# A nanobody on the sheet face of ubiquitin-related modifier 1

The surface this nanobody covers on ubiquitin-related modifier 1 is a stretch of beta sheet with loops and a short helical segment beside it. Leucine, isoleucine and valine side chains form a hydrophobic patch on the sheet, and aspartates and glutamates lie around it. All the structures and binding effects described here are inferred by computation, and none has been observed in an experiment.

Target sequence: MAAPIAVHLEFGGGAELLFNGVKEHQVTLPGQSEPWDMKQLLVWIQQNLLKERPELFVQGQSVRPGILVLINDADWELMGELGYQLQDRDNVVFISTLHGG

Starting nanobody: QLQLVESGGGLVQAGGSMRLSCAASGSIYGGLMGWHRQAPGKQRELVAAITSSGRAYDDSVKGRFTISRDNTKNTVYLQMNSLKVEDTAVYYCARIRRISLEADYWGQGTQVTVSS

Predicted structure:
């Protein structure tokens, strides 16, 4: 049973428009039987934070092409992408060019 | 602390091309680098961003601008083709670590003016 963890989520470059313009979210992921990973976080974000059309944030099991992801200031490719196990107080940044004009 | 210096701006006629450079005083490997622009009377907007795994572009420049980087020179480039008058702006390079800290990692900017 994994303990709850607190993570900081940031959305920028226009991605915040999918979240009612809110750029920063301090969230607590509830405890569960398995450790949280990025794949599960994306599902949680869709269910708990996303205000608008999910196809503009996710595609398949991952972020929509053109969304860039940082985990603790590093490109998530270097951290294991969808399989990264989240740690308490992690910072995750999503950057998109969703420009509403 | 990381210092960023933009260069390569100037005057260019519509339809022309220009390449901007952003020299970093330290390593940019593994980070997210971006080009932003600010036109007169408008807010600064992200134009293009690059990581080791991908690139993102604003819809207004997609197909015309290409962001690239050279990690051994700690330099980021923005190749701008098919320039339009509406591309006129001061262009800023940034190291993006967190949205709340973005302003602490700006360069001083380089002016791009596109004449008709």
């Amino acid at each position: 049973m994994a303990a709850p963890i607190a993570v900081h989520l940031e959305f920028g470059g226009g991605a915040e428009l999918l979240f009612n313009g809110v750029k920063e979210h301090q969230v607590t992921l509830p405890g569960q039987s398995e450790p949280w990973d990025m794949k599960q976080l994306l599902v949680w974000i869709q269910q708990n934070l996303l205000k608008e059309r999910p196809e503009l944030f996710v595609q398949g099991q991952s972020v929509r092409p053109g969304i860039l992801v940082l985990i603790n200031d590093a490109d998530w490719e270097l951290m294991g992408e969808l399989g990264y196990q989240l740690q308490d107080r992690d910072n995750v940044v999503f950057i998109s060019t969703l420009h509403g004009g | 602390q990381l210092q960023l210096v933009e260069s390569g701006g100037g005057l260019v006629q519509a339809g022309g091309s220009m390449r901007l450079s952003c020299a970093a005083s330290g390593s940019i490997y593994g980070g997210l680098m971006g080009w932003h622009r600010q036109a007169p009377g408008k807010q600064r907007e992200l134009v293009a961003a690059i990581t080791s795994s991908g690139r993102a572009y604003d819809d207004s420049v997609k197909g015309r601008f290409t962001i690239s980087r050279d990690n051994t020179k700690n330099t980021v480039y923005l190749q701008m083709n098919s320039l339009k008058v509406e591309d006129t702006a001061v262009y800023y390079c940034a190291r993006i670590r967190r949205i709340s800290l973005e302003a602490d990692y700006w360069g001083q900017g380089t002016q791009v003016t596109v004449s008709s």

Residues are numbered sequentially along each chain, without an antibody numbering scheme. At the start, binder L32 in CDR1 rests on target L68, L70 and I95. CDR2 hydrogen-bonds to target D75, E77 and T97, while CDR3 reaches target E10 and D73. Each mutant is made from the running best nanobody and compared with it.

## CDR2 and the neighbouring loops

The first mutant combines Y29D and G30Y in CDR1 with S52G in CDR2, and comes out far behind in the prediction. Binder G30 had made a backbone hydrogen bond with target D75, and binder S52 had bonded to target D75 and E77. The mutant cannot be placed reliably on the target. Removing a hydroxyl and adding a negative charge near these acids could both hurt.

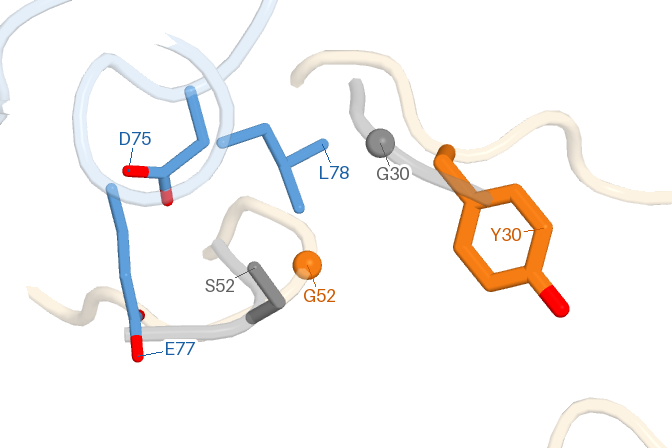
Binder S52G and G30Y beside target D75, E77 and L78, with old side chains in gray, new ones in orange and target residues in blue. Here and below, any dashes link polar atoms that lie close in one sampled model; only those that persist from model to model count as bonds in the text.

With S52H, G54L and R97Q, the predicted effect is strongly negative. This mutant replaces the same serine with a bulky ring, enlarges a glycine that grazed target L68, and removes a CDR3 positive charge from beside target D73. No dependable binding geometry emerges, so the damage cannot be traced to one mutation.

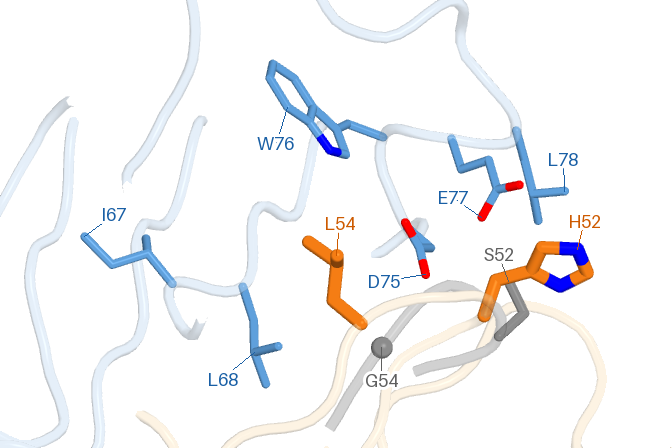
Binder S52H and G54L near target L68, D75, E77 and L78.

I50V, Y57W and S100R together are far inferior by the score. In CDR2, I50 had only brushed target L68, and the backbone of binder Y57 had bonded to target T97. In CDR3, S100 had rested against target E24. An arginine might seem to suit that glutamate, but the predicted complex is too uncertain to show what it does.

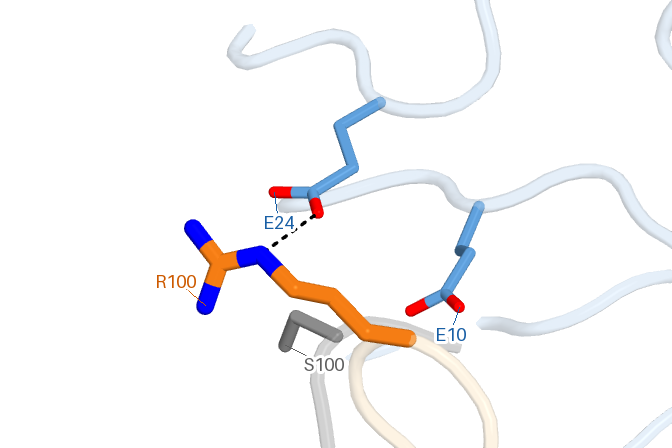
Binder S100R with target E10 and E24.

D58Q leaves the prediction essentially unchanged. The CDR2 aspartate had been in marginal contact with target T97 and H99, while the glutamine bonds to that threonine through its backbone. An added hydrogen bond need not mean a better design, and the starting sequence remains the running best.

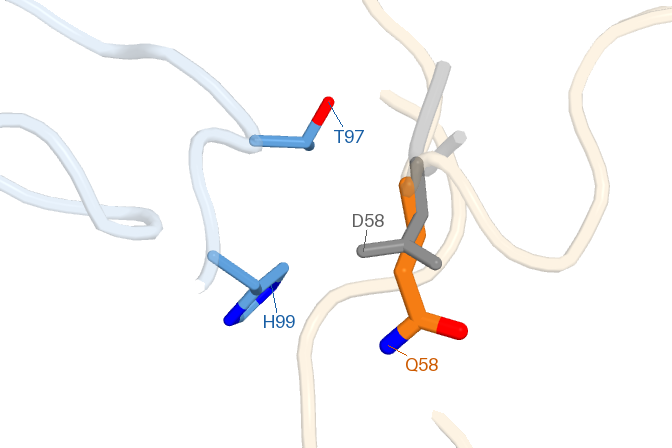
Binder D58Q next to target T97 and H99.

## CDR3 along the sheet

R98S comes out behind in the prediction. The arginine had lain against target E10 and N91 and formed a salt bridge with target D73. With serine, the nanobody has no trustworthy placement. Losing that reach and charge may matter in this starting loop, although one substitution cannot show that the position always needs arginine.

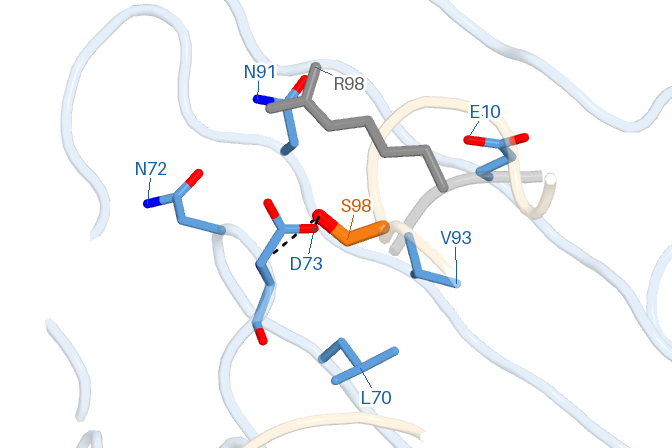
Binder R98S among target E10, D73, N91 and V93.

One residue earlier, R97G makes the modelled interface deteriorate sharply. Binder R97 had leaned on target D73, and the mutant's contacts are too uncertain to read. Here the loss belongs to a single mutation. Glycine removes a positive side chain from beside an acid and may also loosen the loop.

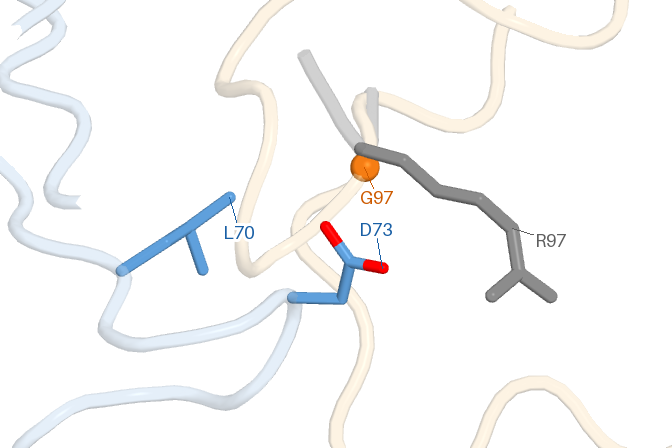
Binder R97G, laid onto the earlier design's pose, with target L70 and D73.

I99V has a positive predicted effect and becomes the running best. Valine keeps the backbone hydrogen bond to target E10 and the packing against target E10 and G12, but exchanges target V93 and I95 for F11 and K23. Binder R98 also gains a salt bridge to target E10. The shorter branched side chain may let CDR3 sit more comfortably along this strand.

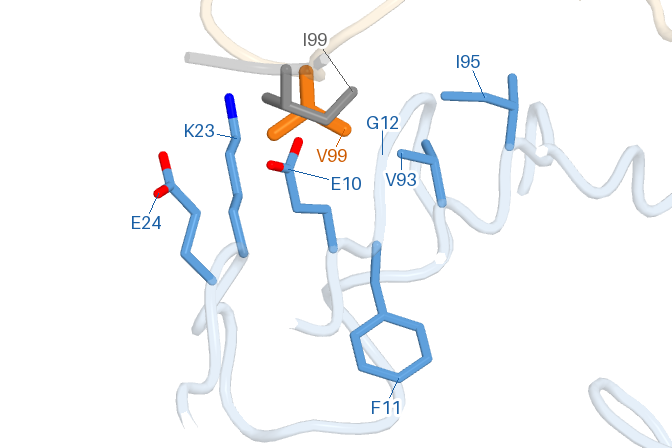
Binder I99V amid target E10, F11, G12, K23, V93 and I95.

## Around target L68 and the acidic rim

Adding G54R and A103K improves the modelled interface, and both are carried forward. Where glycine had scarcely reached target L68, binder R54 lies against it and forms a salt bridge with target E77. Arginine suits such a boundary, having a hydrocarbon stem and a charged tip. Position 103 in CDR3 makes no consistent contact before or after, but the two mutations are not tested separately.

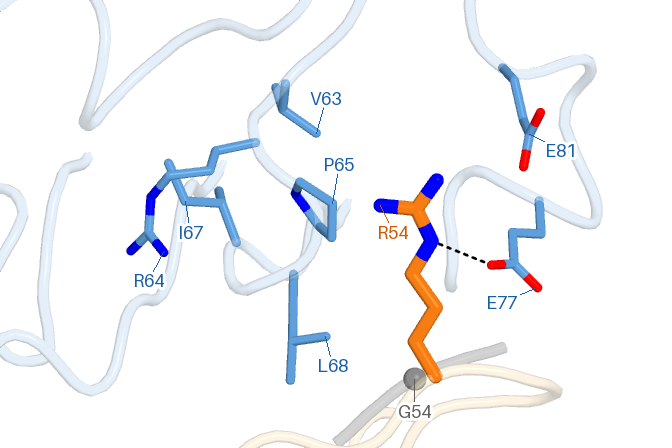
Binder G54R with target P65, I67, L68 and E77.

L32I, in CDR1, is superior by the score and joins the running best. The side chain still covers target L68 and L70, and now touches target D75 in place of I95. Nearby, binder T51 and S52 gain hydrogen bonds to target E77, though some packing on target L68 shifts between binder residues. Leucine and isoleucine are the same size, so the benefit probably comes from shape.

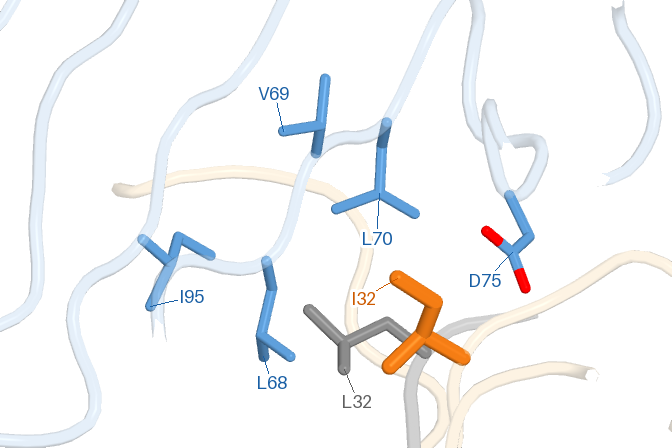
Binder L32I over target L68, L70, D75 and I95.

T51G comes out level in the prediction and is not kept. The CDR2 threonine's hydrogen bond to target E77 disappears, and glycine only skims target L68 and D75. Binder R54 regains its contact with target L68 and binder Y57 its bond to target T97, which may compensate.

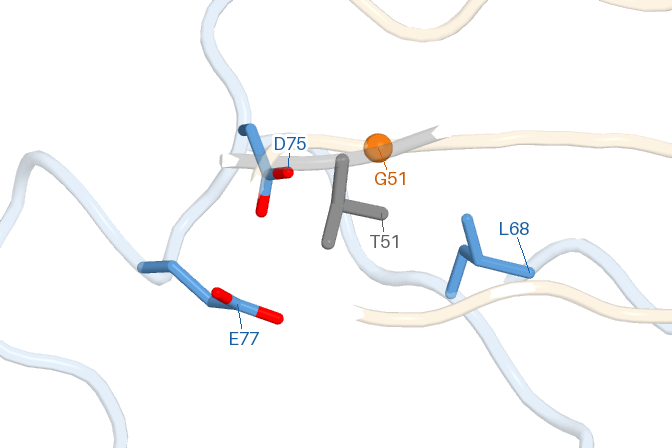
Binder T51G beside target L68, D75 and E77.

The combination of I32L, A56Y and I96P falls far behind in the prediction. Besides reversing the gain at binder position 32, it changes residues in CDR2 and CDR3 that had lightly touched the hydrophobic patch. There is no reliable complex to inspect. Proline could distort CDR3, or tyrosine could crowd the surface near target G66 and T97.

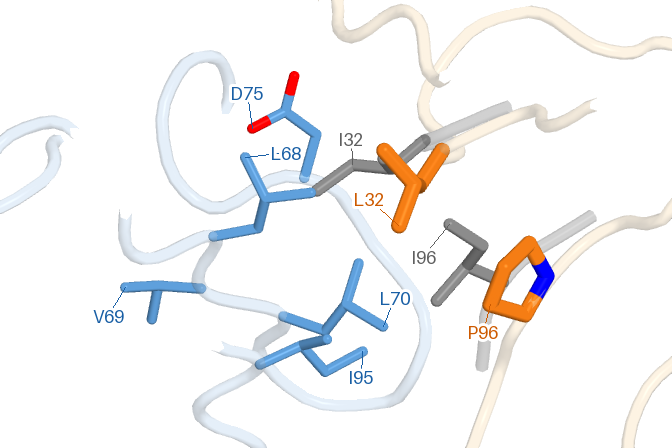
Binder I32L and I96P with target L68, L70, D75 and I95.

For Y29F, S52P and R98N, the predicted effect is large and negative. Binder F29 meets target L78 just as tyrosine did. Binder P52 still touches target D75 but, lacking both a hydroxyl and a backbone NH, loses serine's hydrogen bonds to target D75 and E77. Binder N98 gives up the salt bridge to target E10. The lost serine bonds are a plausible cause, though they are not isolated.

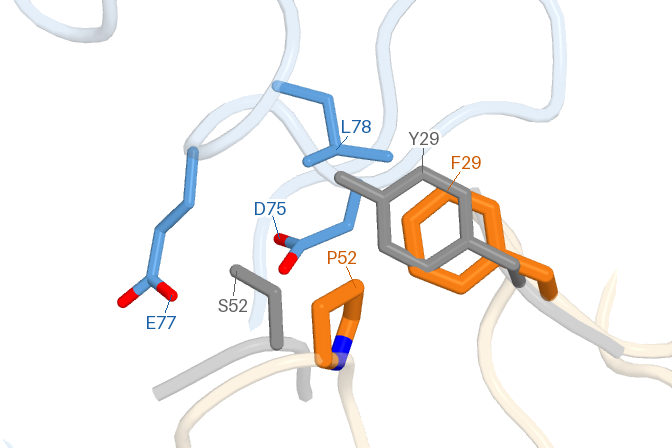
Binder S52P and Y29F against target D75, E77 and L78.

T51G returns alongside R55A and R98G, and the mutant comes out ahead in the prediction, so all three enter the running best. Binder position 51 loses its bond to target E77, position 55 has no steady contact either way, and position 98 loses its links to target E10 and N91. Meanwhile, binder I32 picks up target I95 and binder A56 picks up target G66.

These contacts do not readily explain the gain. T51G alone was neutral, which points to the other mutations or to the combination. Whatever R98S cost earlier, this design can do without that arginine.

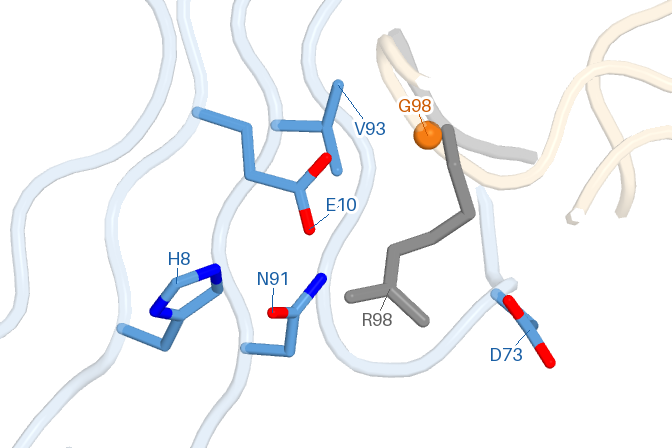
Binder R98G near target E10, D73, N91 and V93.

## The hydrophobic patch and its flanking loops

With I50K, A56H and I96N, the modelled interface deteriorates badly. Binder H56 adds a hydrogen bond to the backbone of target T97, but binder Y57 loses its own bond to that residue, and K50 finds no lasting partner. Binder positions 32 and 96 both stop packing against target I95. Polar replacements around this hydrophobic patch appear to be a poor trade.

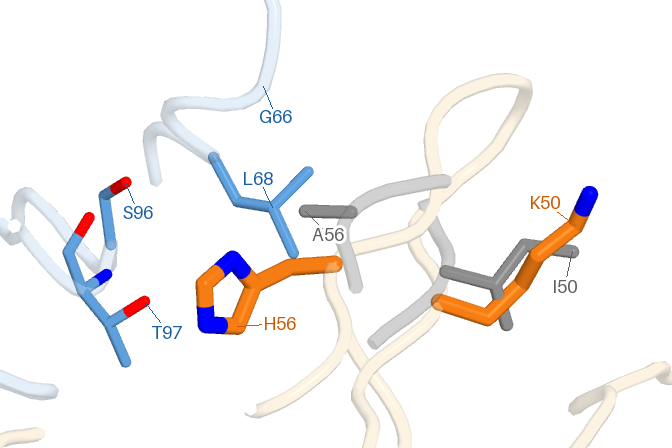
Binder A56H and I50K with target G66, L68, S96 and T97.

I32L, R54K and L101P are neither superior nor inferior by the score, and the running best stands. Binder L32 keeps target L68, L70 and I95 covered, K54 preserves the positive charge, and position 101 stays without a regular contact. Leucine is tolerable in this company, although the other mutations may be masking a cost.

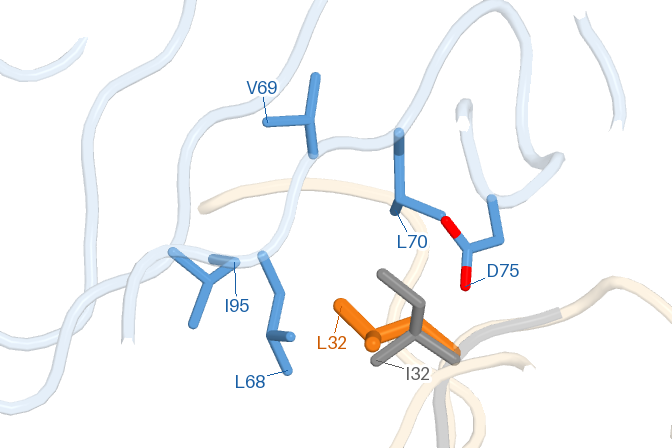
Binder I32L facing target L68, L70, D75 and I95.

Pairing R54Y with R95Q has a negative predicted effect. The tyrosine packs against target L68 and E77, which binder R54 only grazes in the running best, and binder position 95 remains at the fringe of target D73. Both mutations remove a positive charge near an acid, and binder I32 loses target I95. Those losses may outweigh the new packing.

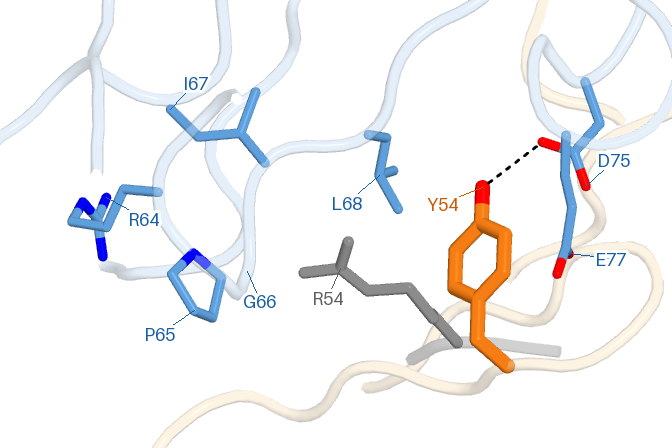
Binder R54Y near target P65, I67, L68 and E77.

A49S, I96W and R97F together come out behind in the prediction. Binder position 49 stays peripheral, and W96 meets target I95 as isoleucine did. Binder F97 still touches target D73 but cannot form the salt bridge that arginine makes in the running best. The bridge that binder K103 has by now formed with target E10 also goes, so weaker charge pairing is a likely contributor.

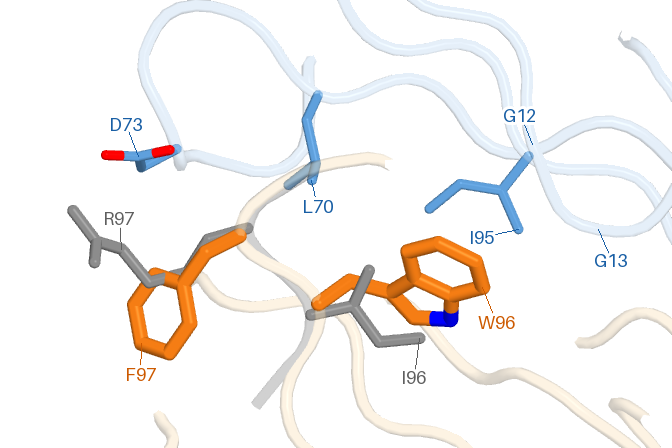
Binder I96W and R97F with target L70, D73 and I95.

The mutant carrying G31R, A56I and D104N is superior by the score and becomes the running best. Binder I56 extends alanine's contacts with target G66 and L68 to target I95, S96 and T97. In CDR1, R31 bonds to the backbone of target D73, while binder N104 has no steady partner. Binder R54 gains bonds to the backbone of target P65 and I67, and binder R95 a salt bridge to target D73. Fuller packing and a more positive charge may both help, but their shares are unknown.

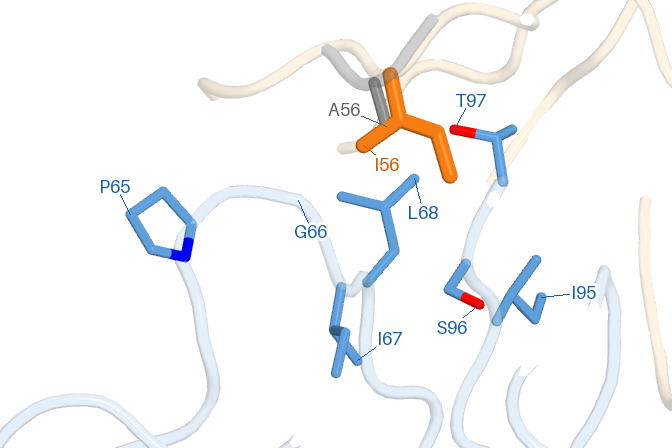
Binder A56I among target G66, L68, I95, S96 and T97.

I32R, R54T and V99F put the design far behind in the prediction. They bring a charge to the site covering target L68 and L70, remove the arginine paired with target E77, and set a large ring where valine fitted against target F11 and G12. Any of these could be disruptive, and the mutant yields no credible arrangement from which to judge.

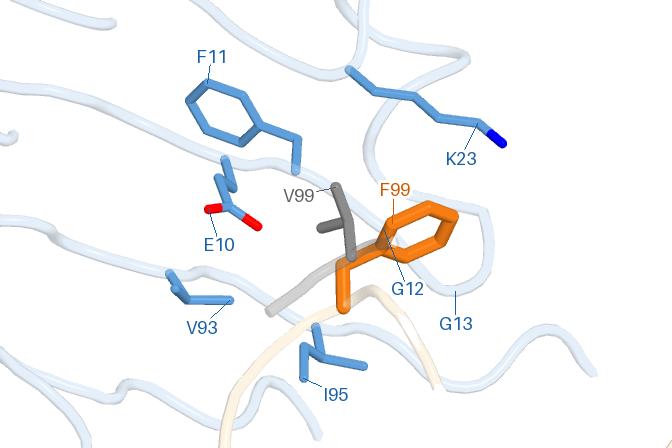
Binder V99F beside target E10, F11, G12 and K23.

## The whole interface

The overall best design carries G31R, L32I, T51G, G54R, R55A, A56I, R98G, I99V, A103K and D104N. It comes out far ahead of the starting nanobody, and its interface is predicted with confidence.

Final nanobody: QLQLVESGGGLVQAGGSMRLSCAASGSIYGRIMGWHRQAPGKQRELVAAIGSSRAIYDDSVKGRFTISRDNTKNTVYLQMNSLKVEDTAVYYCARIRGVSLEKNYWGQGTQVTVSS

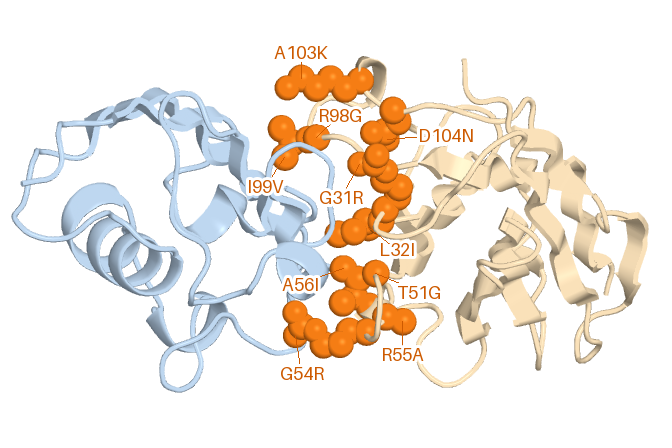
The final complex, with the target in pale blue, the binder in pale orange and side chains that differ from the start as orange spheres.

On the target's sheet, the predictions favor branched aliphatic side chains. Binder I32, I56 and I96 cover the patch formed by target L68, L70 and I95, while binder V99 lies along target E10, F11 and G12. The evidence is cleanest for binder I32 and V99, each of which improves the prediction as a lone mutation.

Around that patch, they favor hydrogen-bond donors and positive charge. Small hydroxyl side chains at binder positions 52 and 53 serve target D75 and E77, helped by the backbone of binder G30. Binder R54 pairs with target E77, binder R31, R95 and R97 gather at target D73, and binder K103 reaches target E10. Placement seems to matter, since the design improves while losing arginines at positions 55 and 98.

The clearest change to avoid is stripping the side chain from binder R97. Mutants that replace binder S52, put a charge at position 32, or exchange I96 for proline, asparagine or tryptophan also fare poorly, though always with other mutations present. Overall, the predictions favor a binder that meets the hydrophobic centre with compact aliphatic side chains and the acidic rim with serines and well-placed basic residues.